Engineer: The target is a universal stress protein from Saccharospirillum salsuginis.

Target sequence: MGLMYTKILVPLDLNEGSFADKAVVAARDLAQQFNAELFLLTVVPGFEMPLVATYFPEQAHQAMMTDAREAVEAEAETVLKGSGVTYHCLVKEGKPVEAIQTEARRLGVDLVVMASHKRRRLERVALGAVTNKVVAQSDVPVLVIKP

Starting minibinder sequence: MNIEAKEMLIQFAVNYAEAQGFDLSEEEQEEIRETIREFLKSYYGENFDEDDLEEVWEEAKKEIAKRYEEAQ

Co-folded model of the target and the binder:
């Protein structure tokens, strides 16, 4: 059993169909080294805004939740199959920072591994809004993987 | 930007535009843009990336035009 990390939360950005994420790869390598469990988390937006809810049907949202689960499971299969790493795929509805912090506490994770995305306009690596807030608010270490 | 959030906002914009008859006034376009802004504020926080708003709006305009052509 790895003494330093035992449970690692990996919030995933399923952006633009990329399923090979540097954060998942890094988390896999750490989990192998420390014999840790991985929790892959994707957060789907909810119906907080009435105008959006009016024009985005509940059936489409249900399909979105199903598709998100299939996508995170496919990413896990692609990166983690054959690795020997125990992993779990989680799909939550709501706001990302809140969901990440809630799941981190619920699961008792001791590390969060997240990607930082290059801002297209600035042409440099910068922390996104979610990553910045998770780093600021986290009760556990946060490893930010830069491209 | 989160792909599910982008998809939700684009479909909102397209369906809203269709309900207005596709030929959006400046006021209707602004309503879409402000709805996107408020969504991004809620989802990412007050300091969300403005480039995400512009990206969603540009893609939404393309999808609105596409649906209009399909409806002809």
């Amino acid at each position: 059993m790895g003494l330093m990390y035992t449970k690692i939360l990996v919030p995933l950005d399923l952006n633009e169909g990329s399923f090979a994420d540097k954060a998942v790869v890094a988390a896999r390598d750490l989990a192998q080294q420390f014999n840790a469990e991985l929790f892959l988390l994707t957060v789907v937006p909810g119906f907080e805004m009435p105008l959006v809810a009016t024009y985005f049907p509940e059936q489409a949202h249900q399909a979105m939740m199903t598709d998100a689960r299939e996508a995170v499971e496919a990413e896990a299969e692609t990166v983690l199959k054959g690795s020997g790493v125990t992993y779990h795929c989680l799909v939550k509805e709501g706001k990302p920072v809140e969901a990440i912090q809630t799941e981190a506490r619920r699961l008792g994770v001791d590390l969060v591994v997240m990607a930082s995305h290059k801002r297209r306009r600035l042409e440099r690596v910068a922390l996104g809004a979610v990553t910045n807030k998770v780093v600021a608010q986290s009760d556990v270490p946060v490893l930010v993987i830069k491209p | 930007m989160n792909i599910e959030a982008k998809e939700m906002l684009i479909q909102f914009a397209v369906n809203y535009a269709e309900a207005q008859g596709f030929d959006l006034s400046e006021e209707e376009q602004e309503e879409i843009r402000e709805t996107i802004r408020e969504f991004l504020k809620s989802y990412y926080g007050e300091n969300f990336d403005e480039d995400d708003l512009e990206e969603v709006w540009e893609e939404a305009k393309k999808e609105i035009a596409k649906r209009y052509e399909e409806a002809q």

Analyst: Every structure and outcome here comes from computational prediction, not from measurement.

Engineer: Is the binder mutant with I3M, A19E and E38Y predicted to bind less well than the starting design, our parent?

Analyst: Yes, much weaker binding is predicted. In the parent, I3 and A19 of helix 1 rest against target N15 and Y55 respectively, and E38 of helix 2 against target M49. The mutant cannot be placed reliably, and no single substitution can be blamed.

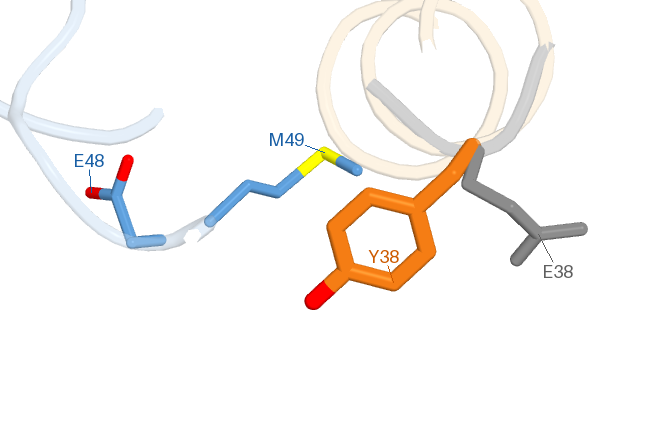
E38Y overlaid on the parent's pose near target E48 and M49, with the old side chain gray, the new one orange and target residues blue. The close-ups each come from a single predicted structure, whose polar contacts are dashed; the text counts only contacts that most of the models share.

Engineer: Is the binder predicted to bind better with F39V?

Analyst: No, about the same, so the parent stays. The helix 2 phenylalanine lies against target P45 and M49, whereas valine only grazes target M49 and V52. New hydrogen bonds from the binder's N-terminus to target D13 and L14 may offset the lost packing.

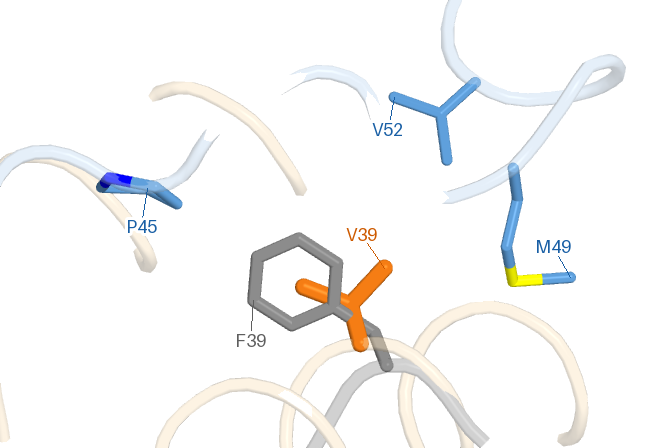
F39V with target P45, M49 and V52.

Engineer: How would E4I, Y16F and E55N change the interaction?

Analyst: They likely wouldn't change predicted binding. In helix 1, isoleucine 4 keeps target V44 and M64 and trades target P45 for A68, while residue 16 leaves target Y55. Binder residue 55, in helix 3, has no lasting contact either way.

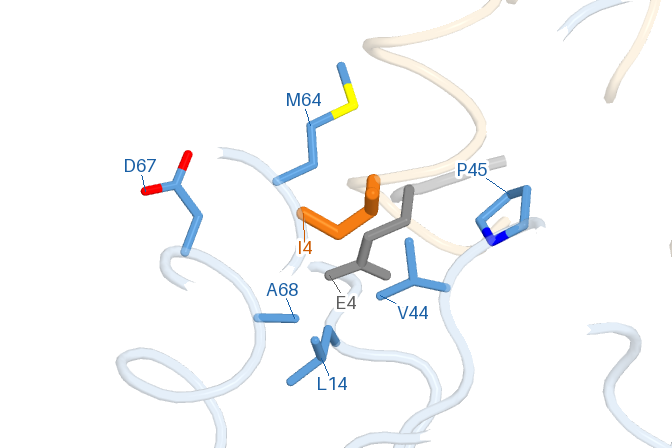
E4I with target V44, P45, M64 and A68.

Engineer: Is weaker binding expected with K6E?

Analyst: Yes, weaker binding is expected. Neither side chain at this helix 1 position touches the target consistently, so the contacts don't explain it. Repulsion from nearby target E16 is one possibility.

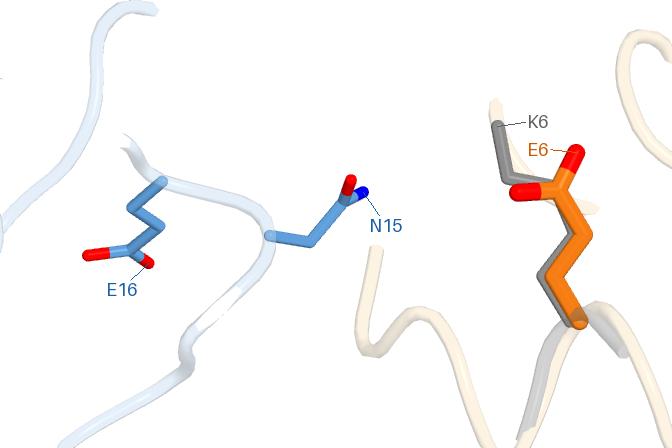
K6E near target N15 and E16.

Engineer: Does Y16F alone improve predicted binding?

Analyst: No, it is about the same. Phenylalanine still leans on target Y55, suggesting that the binder tyrosine's hydroxyl adds little here.

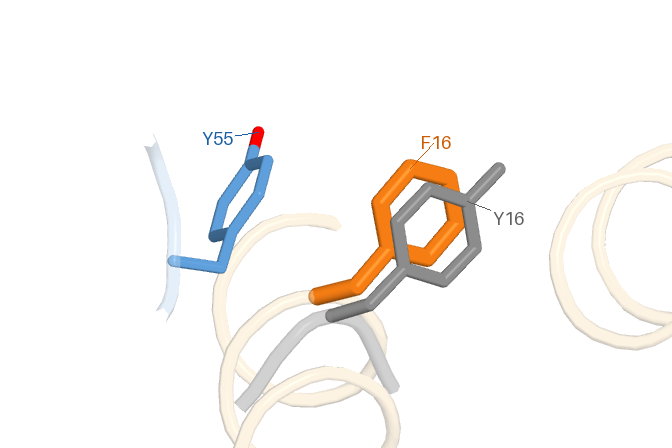
Y16F beside target Y55.

Engineer: What would E7M, T35V and E46D do to the interaction?

Analyst: They are predicted to weaken it greatly. The parent's T35, in helix 2, sits against target L51. Its E7, in helix 1, brushes target F56 and M64, and its loop residue E46 just reaches target K133. The mutant has no dependable bound arrangement, leaving the cause unresolved.

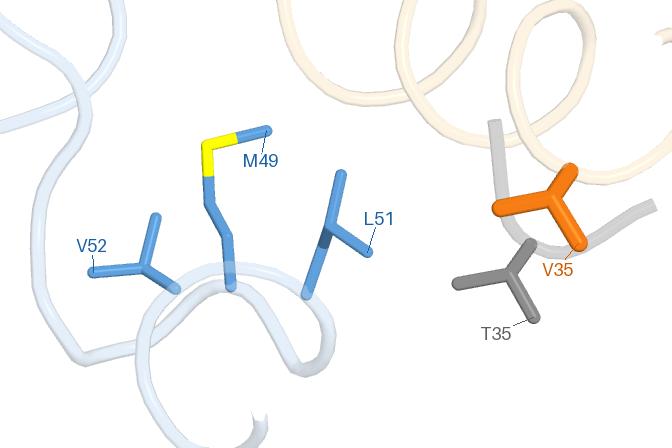
T35V with target M49, L51 and V52.

Engineer: Are E38Y, E46I and D49E expected to give weaker binding than the parent's?

Analyst: Yes, far weaker binding is expected. Binder E38 originally meets target M49, while the binder's loop residues E46 and D49 skim target K133 and R119. Again the mutant's placement is uncertain. Both mutants containing E38Y fare badly, which makes it suspect, but it never appears alone.

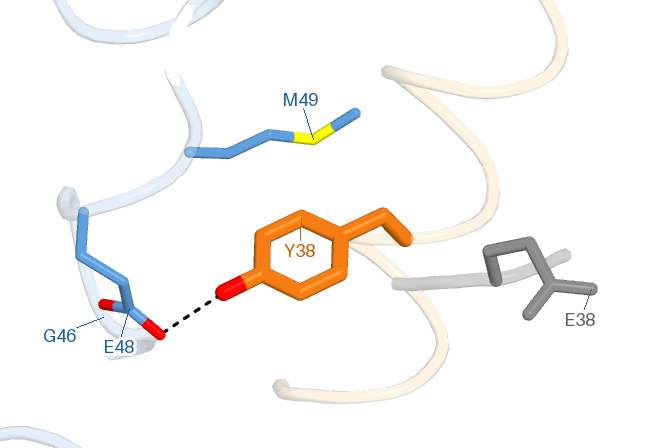
E38Y with target G46, E48 and M49.

Engineer: Is binding predicted to improve with A5F?

Analyst: No, it is predicted to be much worse. The helix 1 alanine lightly touches target P45. Phenylalanine covers target V44, P45 and M64, but binder E4 loses those same partners and ends up near the like charge of target D67. The large ring seems to displace its neighbor.

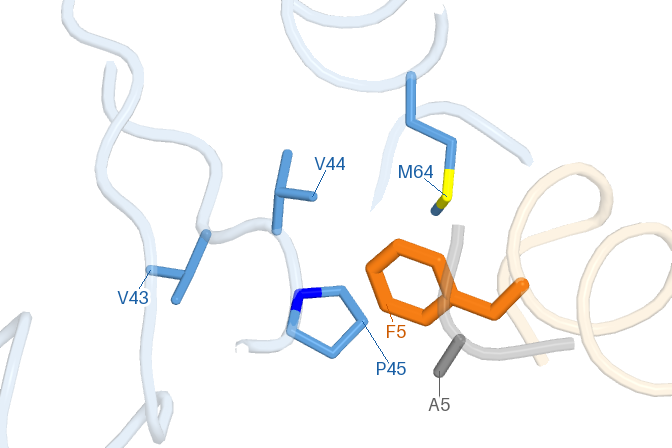
A5F with target V43, V44, P45 and M64.

Engineer: How would N2L change the interaction?

Analyst: It is predicted to weaken it sharply. This residue in the binder's N-terminal loop makes only glancing contacts, with target D13, V43 and P45 before and target D13 and N15 after. Binder E4 also slips off target V44 and P45. Leucine may be poorly suited to its polar neighbors, though the contacts hardly explain so large a loss.

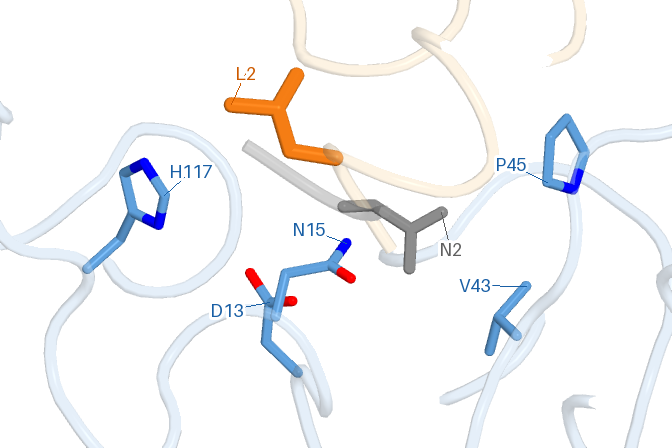
N2L with target D13, N15, V43 and P45.

Engineer: Is the E7D, A19G and F39Y mutant predicted to bind less well?

Analyst: Yes, weaker binding is predicted. Tyrosine 39 keeps target P45 and M49 and adds a hydrogen bond to the backbone of target G46. However, the shortened residues 7 and 19 lose touch with the target, and binder Y43 loses its hydrogen bond to the backbone of target V43. Glycine may also loosen helix 1, but these effects can't be separated.

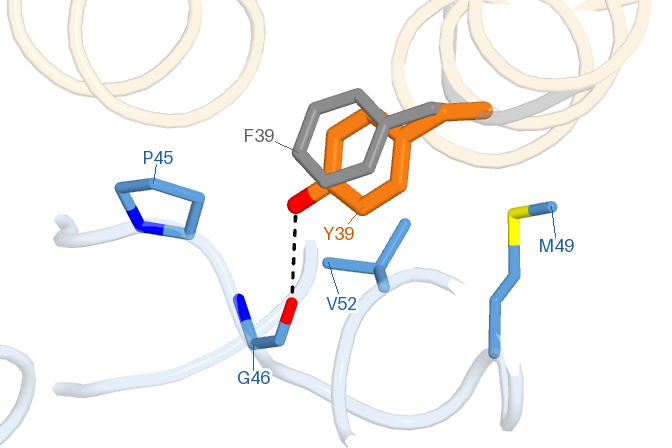
F39Y with target P45, G46 and M49.

Engineer: Is the binder predicted to bind better with E4Y?

Analyst: Yes, better, and this mutant replaces the starting design as the parent. Tyrosine retains glutamate's contacts with target V44, P45 and M64 and extends to target L14, D67 and A68, hydrogen bonding to D67 and the A68 backbone. A ring with a polar tip appears to suit this largely nonpolar patch with an acidic edge. Nearby, binder N2 hydrogen bonds to target D13, binder I3 pairs backbones with target L14, and binder K6 forms a salt bridge with target E16.

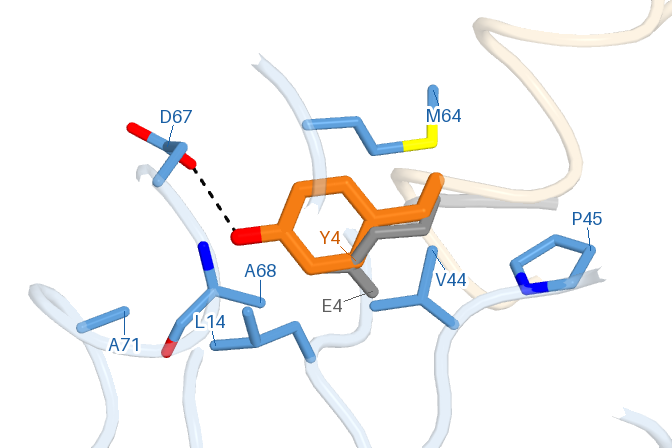
E4Y with target L14, V44, P45, M64, D67 and A68.

Engineer: How would M8Q affect the interaction?

Analyst: It is predicted to weaken it. The helix 1 methionine nestles among target P45, V52 and F56, and glutamine keeps only V52 and F56. A polar amide is probably a poor match for such nonpolar surroundings.

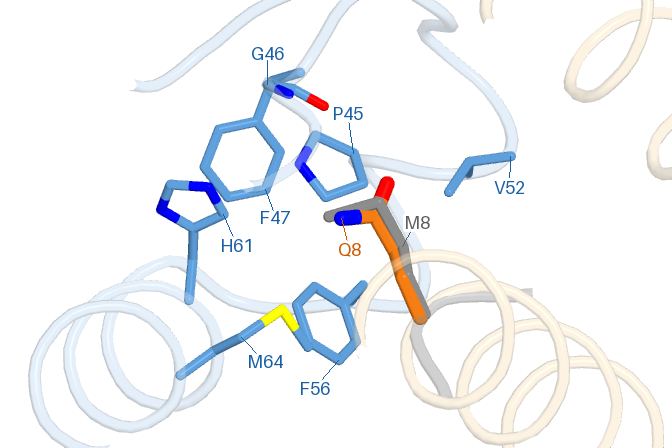
M8Q with target P45, F47, V52 and F56.

Engineer: Is weaker binding expected with Y4K, M8F and Y43F?

Analyst: Yes, a large loss is expected. Lysine 4 stays against target M64, D67 and A68 but gives up tyrosine's hydrogen bonds and its reach to target L14, V44 and P45. Phenylalanine 8 adds target F47 and M64, while residue 43, in helix 2, loses target K95. Removing binder Y4 is a plausible cause, though this mutant doesn't isolate it.

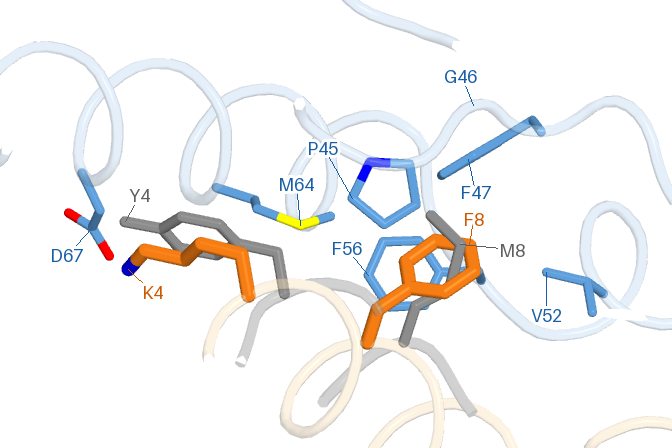
Y4K and M8F with target P45, F47, V52, F56, M64 and D67.

Engineer: Do N15V, E38A and D49Q improve predicted binding?

Analyst: No, they make it far worse. Valine 15, in helix 1, still touches target Y55 but cannot make asparagine's hydrogen bond to its backbone. Neutral glutamine 49 loses the parent's salt bridge to target R119, while alanine 38 still meets target M49. The lost polar links may together account for the decline.

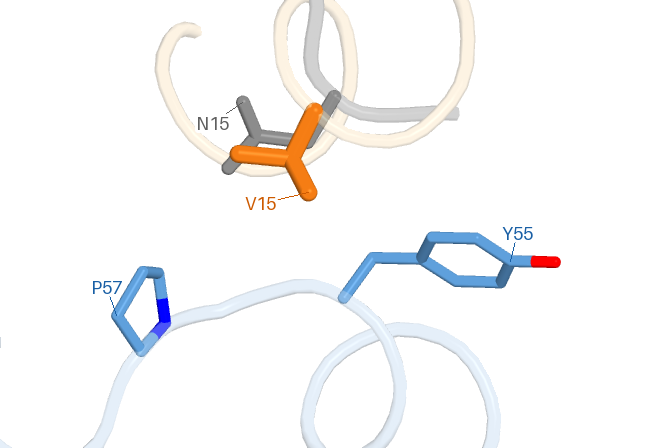
N15V with target Y55 and P57.

Engineer: How would Q11M, F12M and Q20R change the interaction?

Analyst: They are predicted to strengthen it, and this mutant becomes the parent. All three lie in helix 1. Methionine 11 keeps target F56 and adds A60, and methionine 12 preserves phenylalanine's contacts with target L51, V52 and Y55. Arginine 20 hydrogen bonds to target Y55, which glutamine only brushed. Flexible nonpolar side chains may fit this hydrophobic surface well, but the credit belongs to the set.

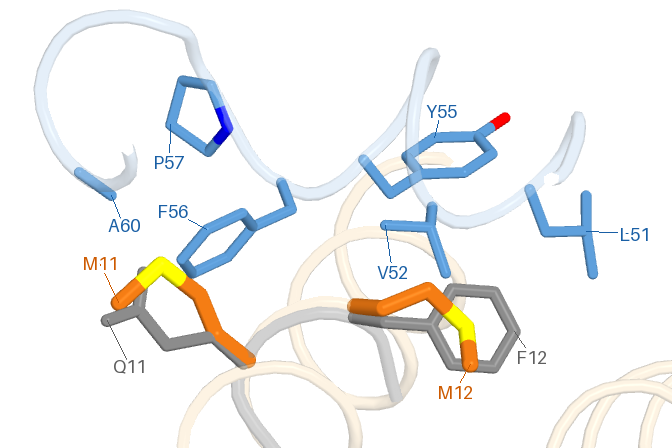
F12M and Q11M with target L51, V52, Y55, F56 and A60.

Engineer: Is the N2S mutant expected to bind less well than this parent?

Analyst: No, comparable binding is expected, and the parent stays. Serine gives up the hydrogen bond to target D13 and just grazes target L14 and N15. Elsewhere, binder Y4 and Y43 lose hydrogen bonds to target D67 and V43 but gain contact with target T42 and K95, which may compensate. Set beside the earlier N2L, this suggests that a small polar residue matters more than the particular bond.

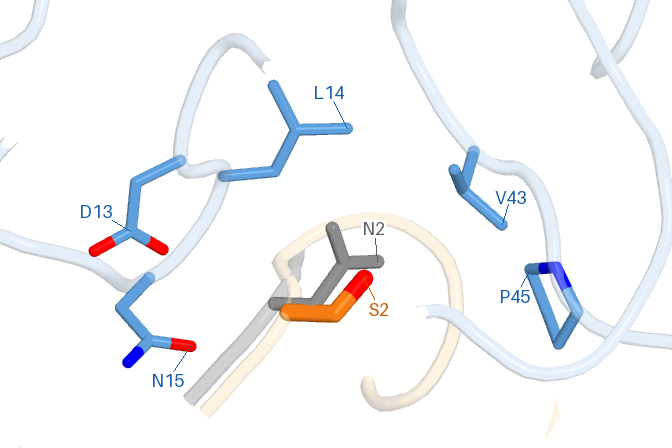
N2S with target D13, L14 and N15.

Engineer: Is the binder predicted to bind better with Y43Q?

Analyst: No, worse. Glutamine keeps target P45 and P96 and adds K95, but lacks tyrosine's hydrogen bond to the backbone of target V43. The binder's N-terminal residues also lose their links to target D13 and L14. Since binder Y43 loses its bond to target V43 in the N2S mutant without an evident cost, the ring itself may matter.

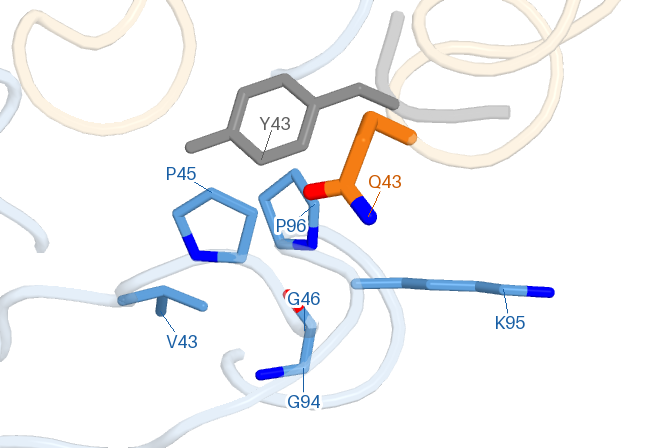
Y43Q with target V43, P45, K95 and P96.

Engineer: Which design is best overall?

Analyst: The one carrying E4Y, Q11M, F12M and Q20R. It is predicted to bind far better than the start, with a confidently modelled interface.

Final sequence: MNIYAKEMLIMMAVNYAEARGFDLSEEEQEEIRETIREFLKSYYGENFDEDDLEEVWEEAKKEIAKRYEEAQ

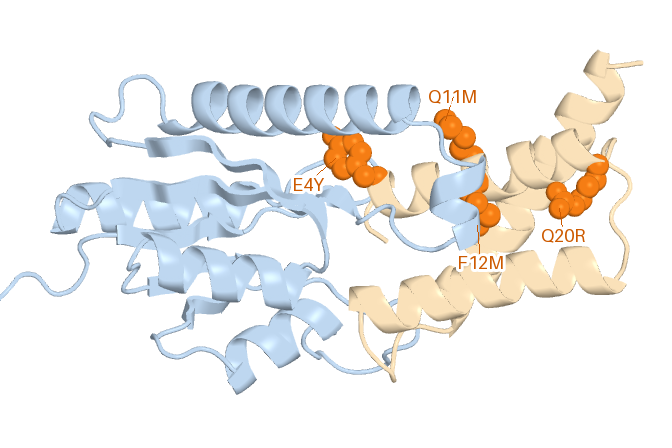
The final complex, with the target pale blue, the binder pale orange and side chains that differ from the start as orange spheres.

Engineer: What does this target want from a binder?

Analyst: The predictions favor nonpolar coverage of target P45, L51, V52, Y55, F56 and M64, edged with hydrogen bonds. Binder helix 1 carries most of it. The clearest preferences are tyrosine at 4, reaching target D67, and methionine over glutamine at 8. Methionines at 11 and 12 with arginine at 20 are favored as a group. Binder N15 hydrogen bonds to the backbone of target Y55, and either tyrosine or phenylalanine serves at 16.

In binder helix 2, tyrosine is favored at 43, against target P45 and P96, while 39 tolerates the smaller valine. In helix 3, binder D51, D52 and E55 form salt bridges with target R120 or R121, though their individual value is unknown.

The predictions disfavor leucine at binder position 2, a bulky ring at 5, glutamate at 6, and glutamine at 8 or 43. Y4K, N15V and substitutions at 38 also call for caution, although the evidence against them comes only from combined mutants.